Designing a minibinder against an SRPBCC family protein from Crossiella

The site on this SRPBCC family protein from Crossiella posed a problem of mixed chemistry. Its helices and strands presented aromatic rings and methionines, with several acidic side chains among them. A binder had to cover nonpolar surface while accommodating charged groups, which are costly to remove from water.

Target sequence: MTEMTGTRTIELTRLVPAPRARVYRAWTEAALFSRWFGTDPERTTLDARPGGRWRGVMVYEGQEMTFSGEFVDLAEPARVVLTLTDNPDGPHALATVELTEEGEGTRLRFTQSGELPKDGVQAATEGWEHFLAGLAEVVTATDS

Starting minibinder, 83 residues long: SKKNLSYEEKKKLVKKLLKMLVYGPVFNPLERVKNFSEEEIEEEIKKMVVKIKVFEKQHKIKLSEISSDEELIELIRKILKEN

The two are predicted to dock like this:
């Protein structure tokens, strides 16, 4: 029997070898966001201000999946708080990104709160580790 | 190499990927779909295929070397209906 769902929080931390300003832009600029989150760059919009909305469309062979949410709080270059959903009429997750300087890089602390079964916390954490590894690749890549 | 995975091994891999992709950004699809109509399940399968294929491209996970799109769809359907 699957464990009952309830509000749970995942947390992970990653050292990213890029300045905080560039890591912050990966969450607030559509061109960077789309590269690591995997949405179509022409169909990704981010209004990065408190109360601003964001939307991105993943596309594969004519099929689509839309993610969206709202920016709740922004403190450039240290903090981004946003909601995230794949169904606007359904539940939303709340994600918090906190960035601190560590050497010449950035310590990224990520949390997400939402409805998860107890045995889903490990899977959710592993999923976000992959996405944030992609973020790290994007923010450290040469723009040639 | 993973090119010769059995059907059951492919199913376990796809189930792990679904949990990672759905639980990571949003929610448990296995719990969410238990009250879906057949039409809603088929729509959810399409979205899950998009998520998996985009994720494969971003993170060099090569499901396309071990599963056709048609087999992936059927694996997802079985996973969703078994829960």
């Amino acid at each position: 029997m699957t464990e009952m769902t309830g509000t749970r929080t995942i947390e992970l931390t990653r050292l990213v070898p890029a300045p905080r300003a560039r890591v912050y832009r990966a969450w607030t600029e559509a061109a960077l966001f789309s590269r690591w989150f995997g949405t179509d760059p022409e169909r990704t919009t981010l209004d990065a201000r408190p109360g601003g909305r964001w939307r991105g469309v993943m596309v594969y062979e004519g099929q689509e999946m839309t993610f969206s949410g709202e920016f709740v709080d922004l403190a450039e270059p240290a903090r981004v708080v946003l909601t995230l959903t794949d169904n606007p009429d359904g539940p939303h997750a709340l994600a918090t990104v906190e960035l601190t300087e560590e050497g010449e890089g950035t310590r990224l602390r990520f949390t997400q709160s939402g409805e998860l079964p107890k045995d889903g916390v490990q899977a959710a954490t592993e999923g976000w580790e992959h996405f944030l590894a992609g973020l790290a690749e994007v923010v450290t890549a040469t723009d040639s | 190499s993973k090119k010769n995975l059995s059907y059951e091994e492919k199913k376990k891999l796809v189930k792990k990927l679904l949990k990672m992709l759905v639980y990571g950004p949003v929610f448990n699809p296995l719990e969410r779909v238990k009250n879906f109509s057949e039409e809603e399940i088929e729509e959810e399968i399409k979205k899950m295929v998009v998520k998996i294929k985009v994720f494969e491209k971003q993170h060099k996970i090569k499901l396309s070397e071990i599963s056709s799109d048609e087999e992936l769809i059927e694996l997802i359907r079985k996973i969703l209906k078994e829960n």

All structures and outcomes here came from computational prediction, without measurement, and real binding may differ. Each trial mutated the best design so far, called the incumbent, and was compared with it.

Trial 1 made p.Val54Tyr in the binder's third helix and was predicted to weaken binding. The valine had rested against target Gly38 and Met58. Tyrosine kept both, reached target Thr39 and Val59, and formed a hydrogen bond to the Val59 backbone. These added contacts did not explain the loss, although fitting a large ring into the space of a valine may have carried a cost.

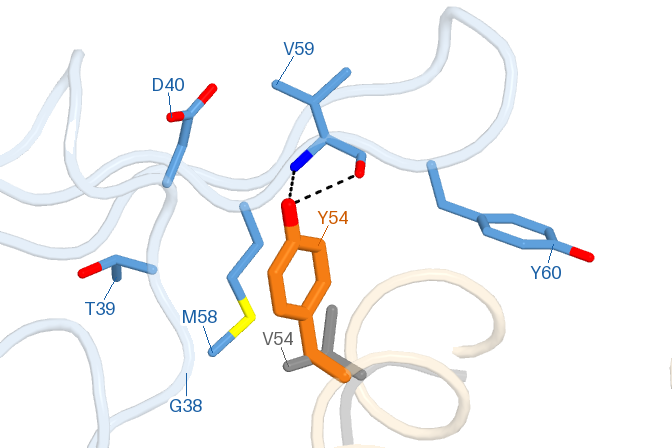
The site of p.Val54Tyr, with the old side chain in gray, the new one in orange, and target residues including Gly38, Thr39, Met58 and Val59 in blue. Here and below, any dashes link polar atoms that lie close in one sampled model; the text goes by what most predictions agree on, which may be fewer bonds.

In trial 2, p.Lys53Val, also in the third helix, ranked far lower. Lysine had lain against target Tyr60, whereas the variant could not be placed reliably on the target. The long hydrocarbon stem of lysine can cover an aromatic ring, and valine, which is shorter and less suited to helices, may have been unable to replace it.

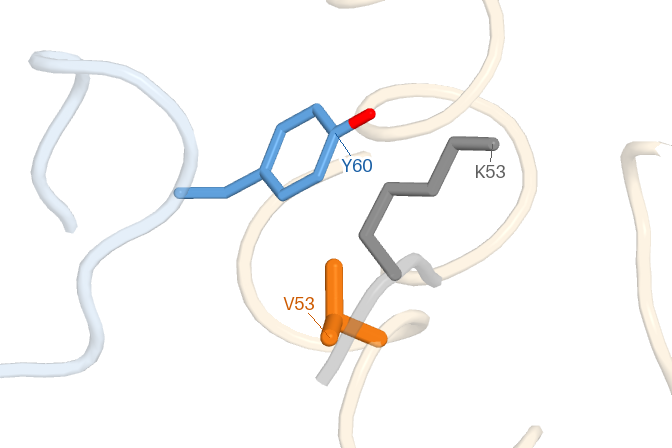
The mutation p.Lys53Val beside target Tyr60, with the variant superimposed on the incumbent's pose.

Trial 3 introduced p.Pro25Glu at the end of the first helix, and predicted binding was much weaker. Proline had contacted target Phe67, but with glutamate no dependable binding arrangement emerged. A plausible reason was the cost of pressing a carboxylate against nonpolar surface without a compensating partner.

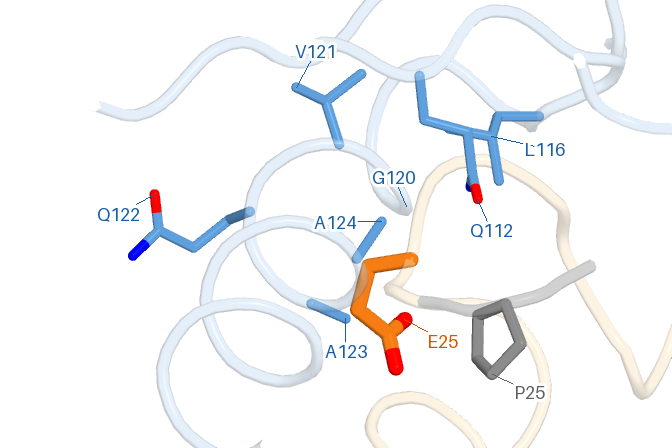
The p.Pro25Glu variant overlaid on the incumbent's pose, near target Gln112, Leu116 and Gly120 through Ala124.

The first-helix charge reversal p.Lys16Glu, in trial 4, was predicted to be tolerated, with essentially no change in rank. Lysine had only grazed target Glu126, and glutamate made no persistent contact. The original pairing of opposite charges therefore seemed to contribute little. The starting design remained the incumbent.

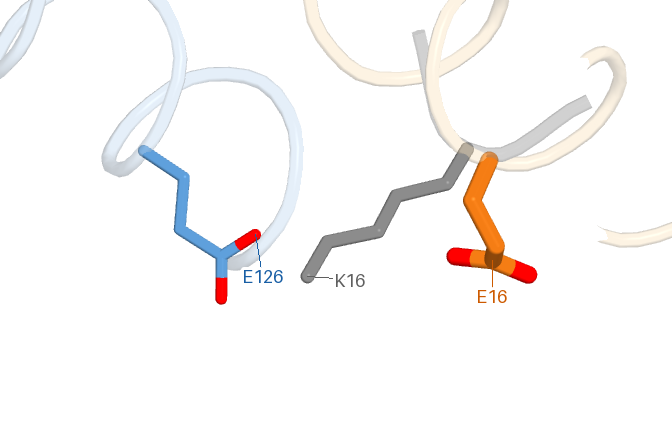
The mutation p.Lys16Glu, shown with target Glu126.

Trial 5 combined p.Met20Ile in the first helix with p.Lys47Ile and p.Phe55Glu in the third, and was predicted to be severely damaging. Binder Met20 had touched target Glu126 and His130, Lys47 had met target Met65, and Phe55 had leaned on target His130 and Phe131. The variant's placement was uncertain. Replacing a ring with a charge beside aromatic residues was a reasonable suspect, but the three effects could not be separated.

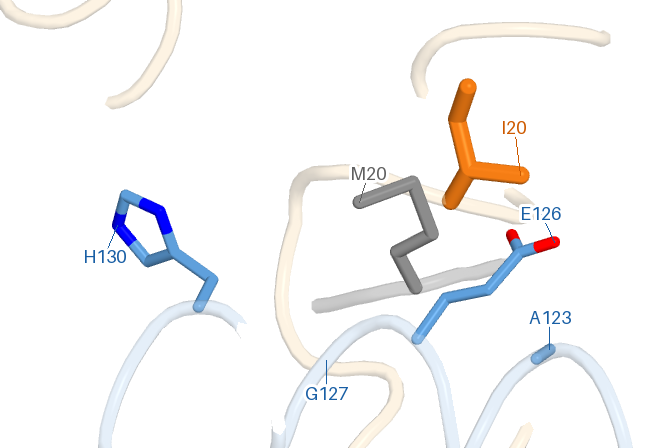
The mutation p.Met20Ile among target Ala123, Glu126, Gly127 and His130.

Trial 6 altered the third helix with p.Val49Ile, p.Lys51Arg and p.Lys53Leu, and ranked far lower. Binder Val49 and Lys53 had both contacted target Tyr60, while Lys51 had lain along target Met65 and Phe67 and formed a salt bridge with Asp86. No convincing complex was obtained. The result echoed the earlier loss of Lys53, although the bulkier isoleucine or arginine could also have been responsible.

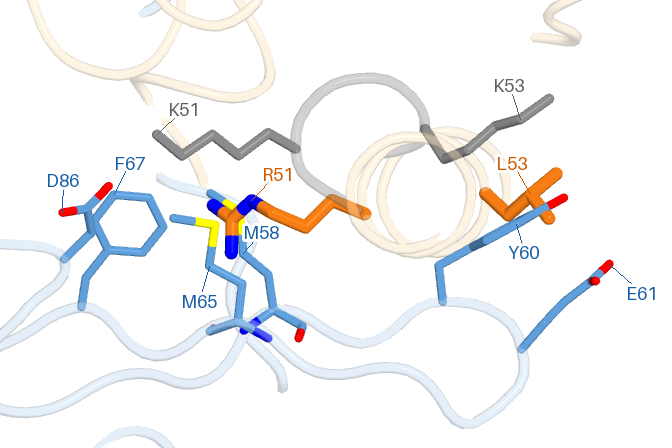
The mutations p.Lys51Arg and p.Lys53Leu, superimposed on the incumbent's pose near target Tyr60, Met65, Phe67 and Asp86.

In trial 7, the loop mutation p.Lys62Tyr was predicted to strengthen binding. Neither side chain made lasting contact with the target, so the interface offered no direct explanation. The variant became the incumbent, and Tyr62 was carried forward.

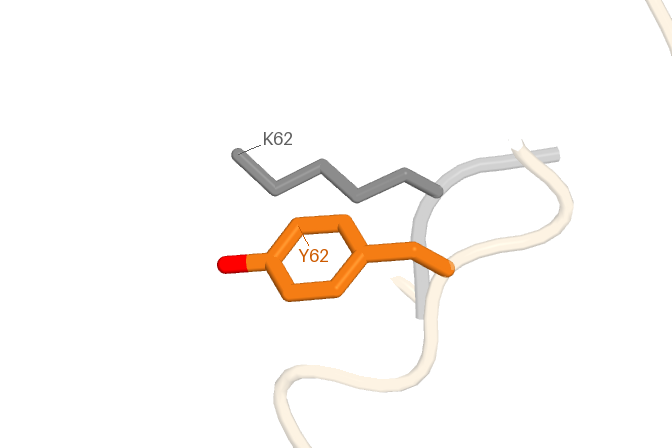
The site of p.Lys62Tyr, with no target residue near enough to be drawn.

Trial 8 placed p.Lys51Met in the third helix and ranked higher. Methionine preserved the contacts with target Met65 and Phe67 but gave up the salt bridge to Asp86. Elsewhere, binder Pro25 gained contact with target Phe37, and binder Glu44 came close to the similarly charged target Asp86. An uncharged chain probably suited the nonpolar neighbors well enough to outweigh these electrostatic drawbacks, since a salt bridge does not always repay the cost of stripping water from a lysine. Met51 joined Tyr62 in the incumbent.

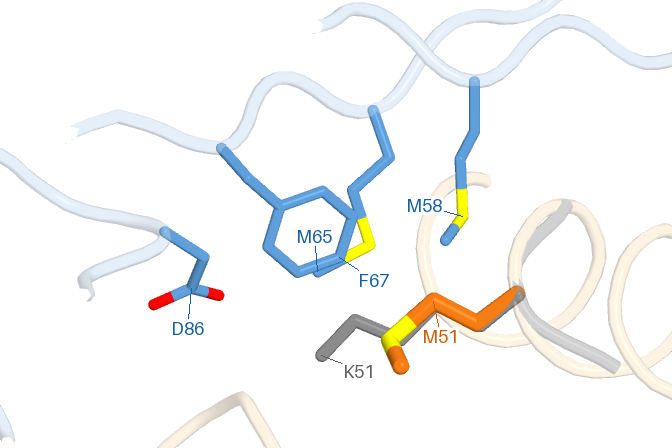
The mutation p.Lys51Met with target Met58, Met65, Phe67 and Asp86.

Trial 9 followed with p.Met51Leu, which left predicted binding about the same. Leucine kept the contact with target Met65 and exchanged Phe67 for Met58. The position appeared to accept either medium-sized hydrophobic side chain, and the incumbent retained methionine.

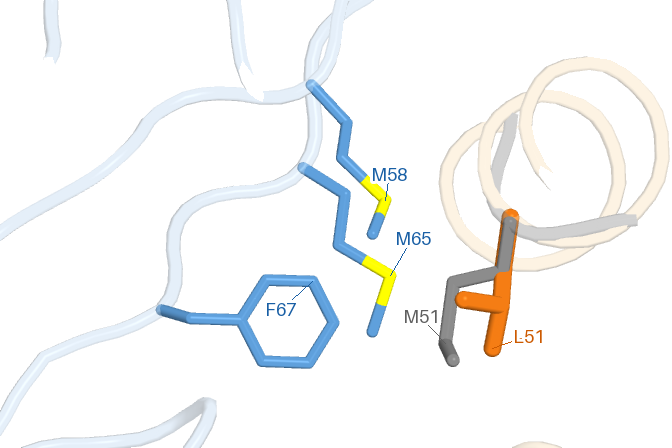
The mutation p.Met51Leu beside target Met58, Met65 and Phe67.

Trial 10 brought together p.Val26Phe, in the loop after the first helix, and p.Lys47Trp and p.Gln58Ser, in the third helix. Predicted binding was far weaker. In the incumbent, Val26 had contacted target Met65, Phe67 and Asp86, and Lys47 had also touched Met65. Binder Gln58 had rested on target Gly38 and hydrogen-bonded to the backbone of target Arg35. The variant found no reliable position. Two new rings may have crowded the surface around Met65, or serine may have been too short for the hydrogen bond.

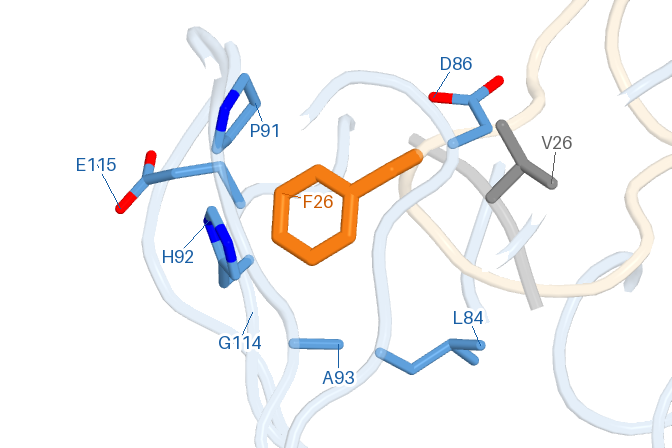
The mutation p.Val26Phe near target Leu84, Asp86, Pro91, Ala93 and Glu115.

Trial 11, comprising p.Met20Leu, p.Phe27Arg and p.Lys46Asp, was predicted to weaken binding greatly. Binder Met20 had fitted against target Glu126, Gly127 and His130, the loop residue Phe27 against target Pro91, and third-helix Lys46 against target Gln63. The new complex was too uncertain for its contacts to be read. Losing the ring against proline or shortening the other side chains could have removed useful packing, but no single mutation could be blamed.

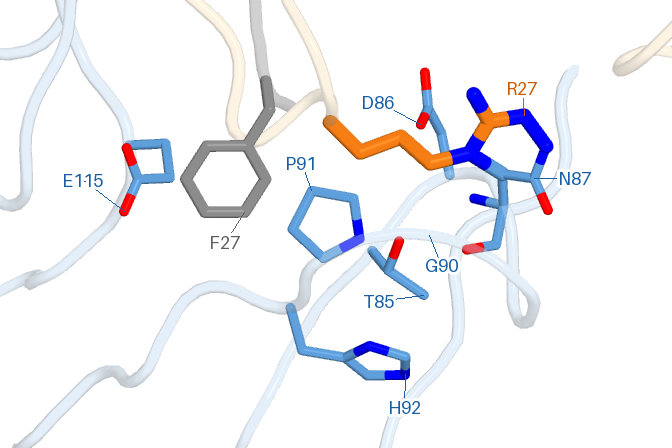
The mutation p.Phe27Arg near target Asp86, Asn87, Pro91 and Glu115.

With p.Arg32Lys in the second helix, trial 12 ranked about level with the incumbent. Arginine had formed a salt bridge with target Asp86, whereas lysine only brushed target Asn87. As at binder position 51, an ion pair with Asp86 appeared dispensable. The mutation was not carried forward.

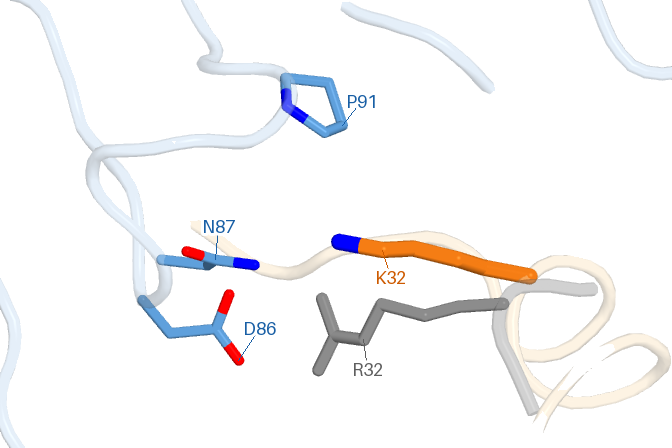
The mutation p.Arg32Lys with target Asp86, Asn87 and Pro91.

Trial 13 made p.Val50Met in the third helix and was predicted to be highly damaging. Valine had nestled among target Met58, Val59, Tyr60, Gln63, Glu64 and Met65. Methionine lost Met58 and Val59. Farther away, binder Leu21 parted from target Phe131 and binder Pro25 from target Phe37, although binder Glu44 also moved clear of target Asp86. The longer side chain may have fitted poorly against the strands and shifted the whole binder.

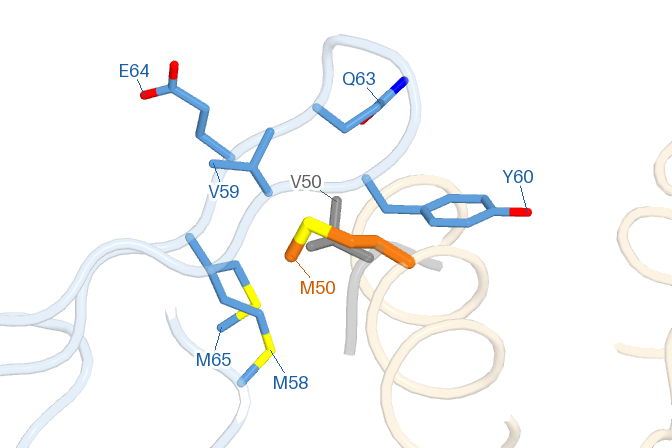
The mutation p.Val50Met against target Met58 through Tyr60 and Gln63 through Met65.

Trial 14 combined p.Gly24Gln and p.Pro25Phe at the end of the first helix with p.Met51Leu in the third, and was predicted to be advantageous. Gln24 kept the backbone hydrogen bonding that glycine had made with target Gln112 and Trp128, and added packing against Gly127, Trp128 and Phe131. Pro25 had by then been touching target Phe37, Leu84 and Phe131, and phenylalanine kept the first two while trading Phe131 for Phe67. Leu51 again contacted target Met58 and Met65, and binder Leu21 lost contact with Phe131.

Fuller packing of this aromatic region was a plausible explanation. Leucine alone had made little difference in trial 9, which pointed toward positions 24 and 25, though it neither distinguished them nor excluded a joint effect with leucine. All three mutations entered the incumbent.

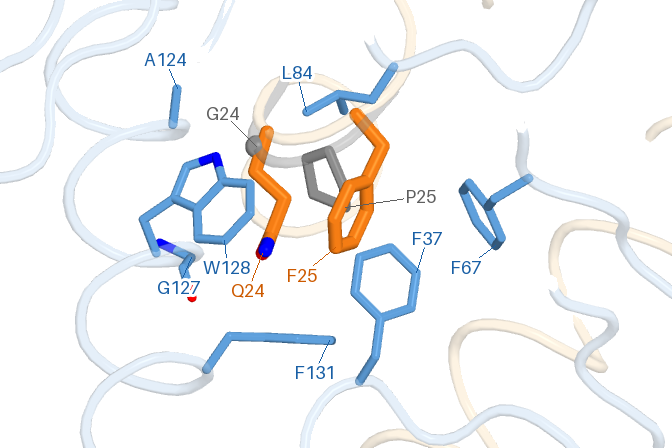
The mutations p.Pro25Phe and p.Gly24Gln among target Phe37, Phe67, Leu84, Trp128 and Phe131.

In trial 15, p.Phe55Asn in the third helix ranked far lower. Phenylalanine had lain against target His130 and Phe131, and without it the binder could not be positioned with confidence. A small polar amide presumably could not replace that aromatic packing. This single mutation also supported the suspicion about glutamate at the same position in trial 5.

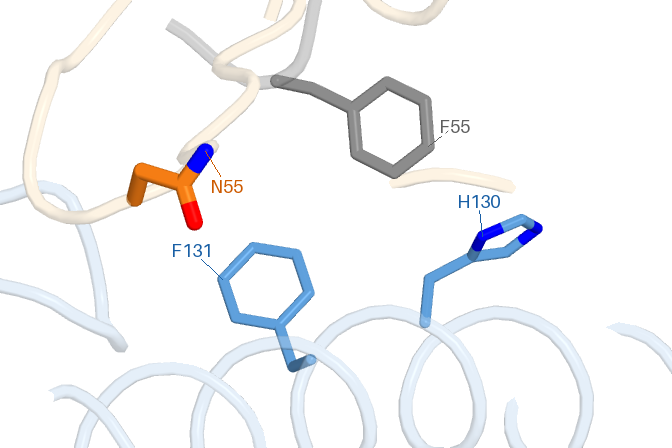
The p.Phe55Asn variant overlaid on the incumbent's pose beside target His130 and Phe131.

Trial 16 introduced the loop mutation p.Val26Ile, and predicted binding was essentially unchanged. Valine had no stable target contact in this incumbent, while isoleucine reached target Ala93, Gln112, Gly114, Glu115 and Leu116. The contacts did not reveal why this wider reach brought no benefit, and valine stayed.

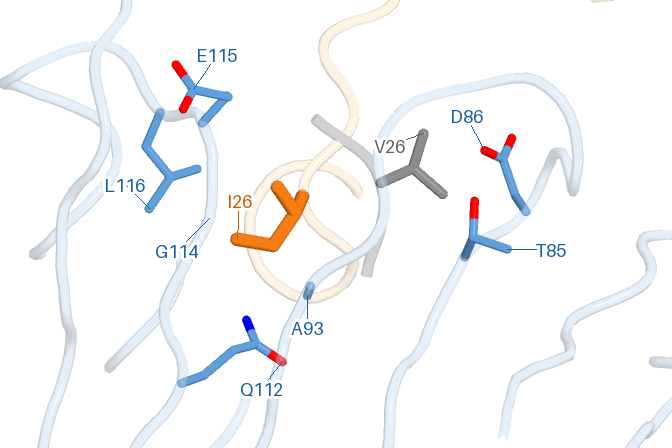
The mutation p.Val26Ile near target Ala93, Gln112, Gly114, Glu115 and Leu116.

The best design overall was the one from trial 14, which ranked far higher than the start and had a confidently predicted interface. It differed from the starting design by p.Gly24Gln, p.Pro25Phe, p.Lys51Leu and p.Lys62Tyr.

Final sequence: SKKNLSYEEKKKLVKKLLKMLVYQFVFNPLERVKNFSEEEIEEEIKKMVVLIKVFEKQHKIYLSEISSDEELIELIRKILKEN

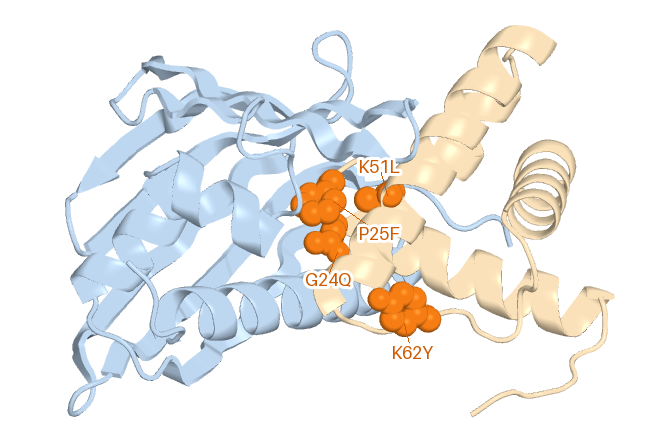
The final complex, with the target in pale blue, the binder in pale orange, and the side chains that differ from the start as orange spheres.

Taken together, the predictions favored an interface carried by closely fitted side chains on the binder's first and third helices. On the third, they favored compact valines at 50 and 54 against target Met58 and its neighbors, methionine or leucine at 51 beside target Met65, the long lysine at 53 against target Tyr60, and phenylalanine at 55 against target His130 and Phe131. On the first, they favored Gln24 and Phe25, tested together with Leu51, among the target's aromatic residues. Binder Met20 and Tyr23 supplied further modelled packing, although neither was varied alone. Away from the interface, tyrosine was preferred at 62 for reasons that remained unclear.

The predictions argued against the larger side chains tried at binder positions 50 and 54, a short branched one at 53, an acid at 25, and a polar replacement for the ring at 55. They placed little value on either salt bridge to target Asp86, and they rewarded suitable size and nonpolar character more consistently than additional contacts.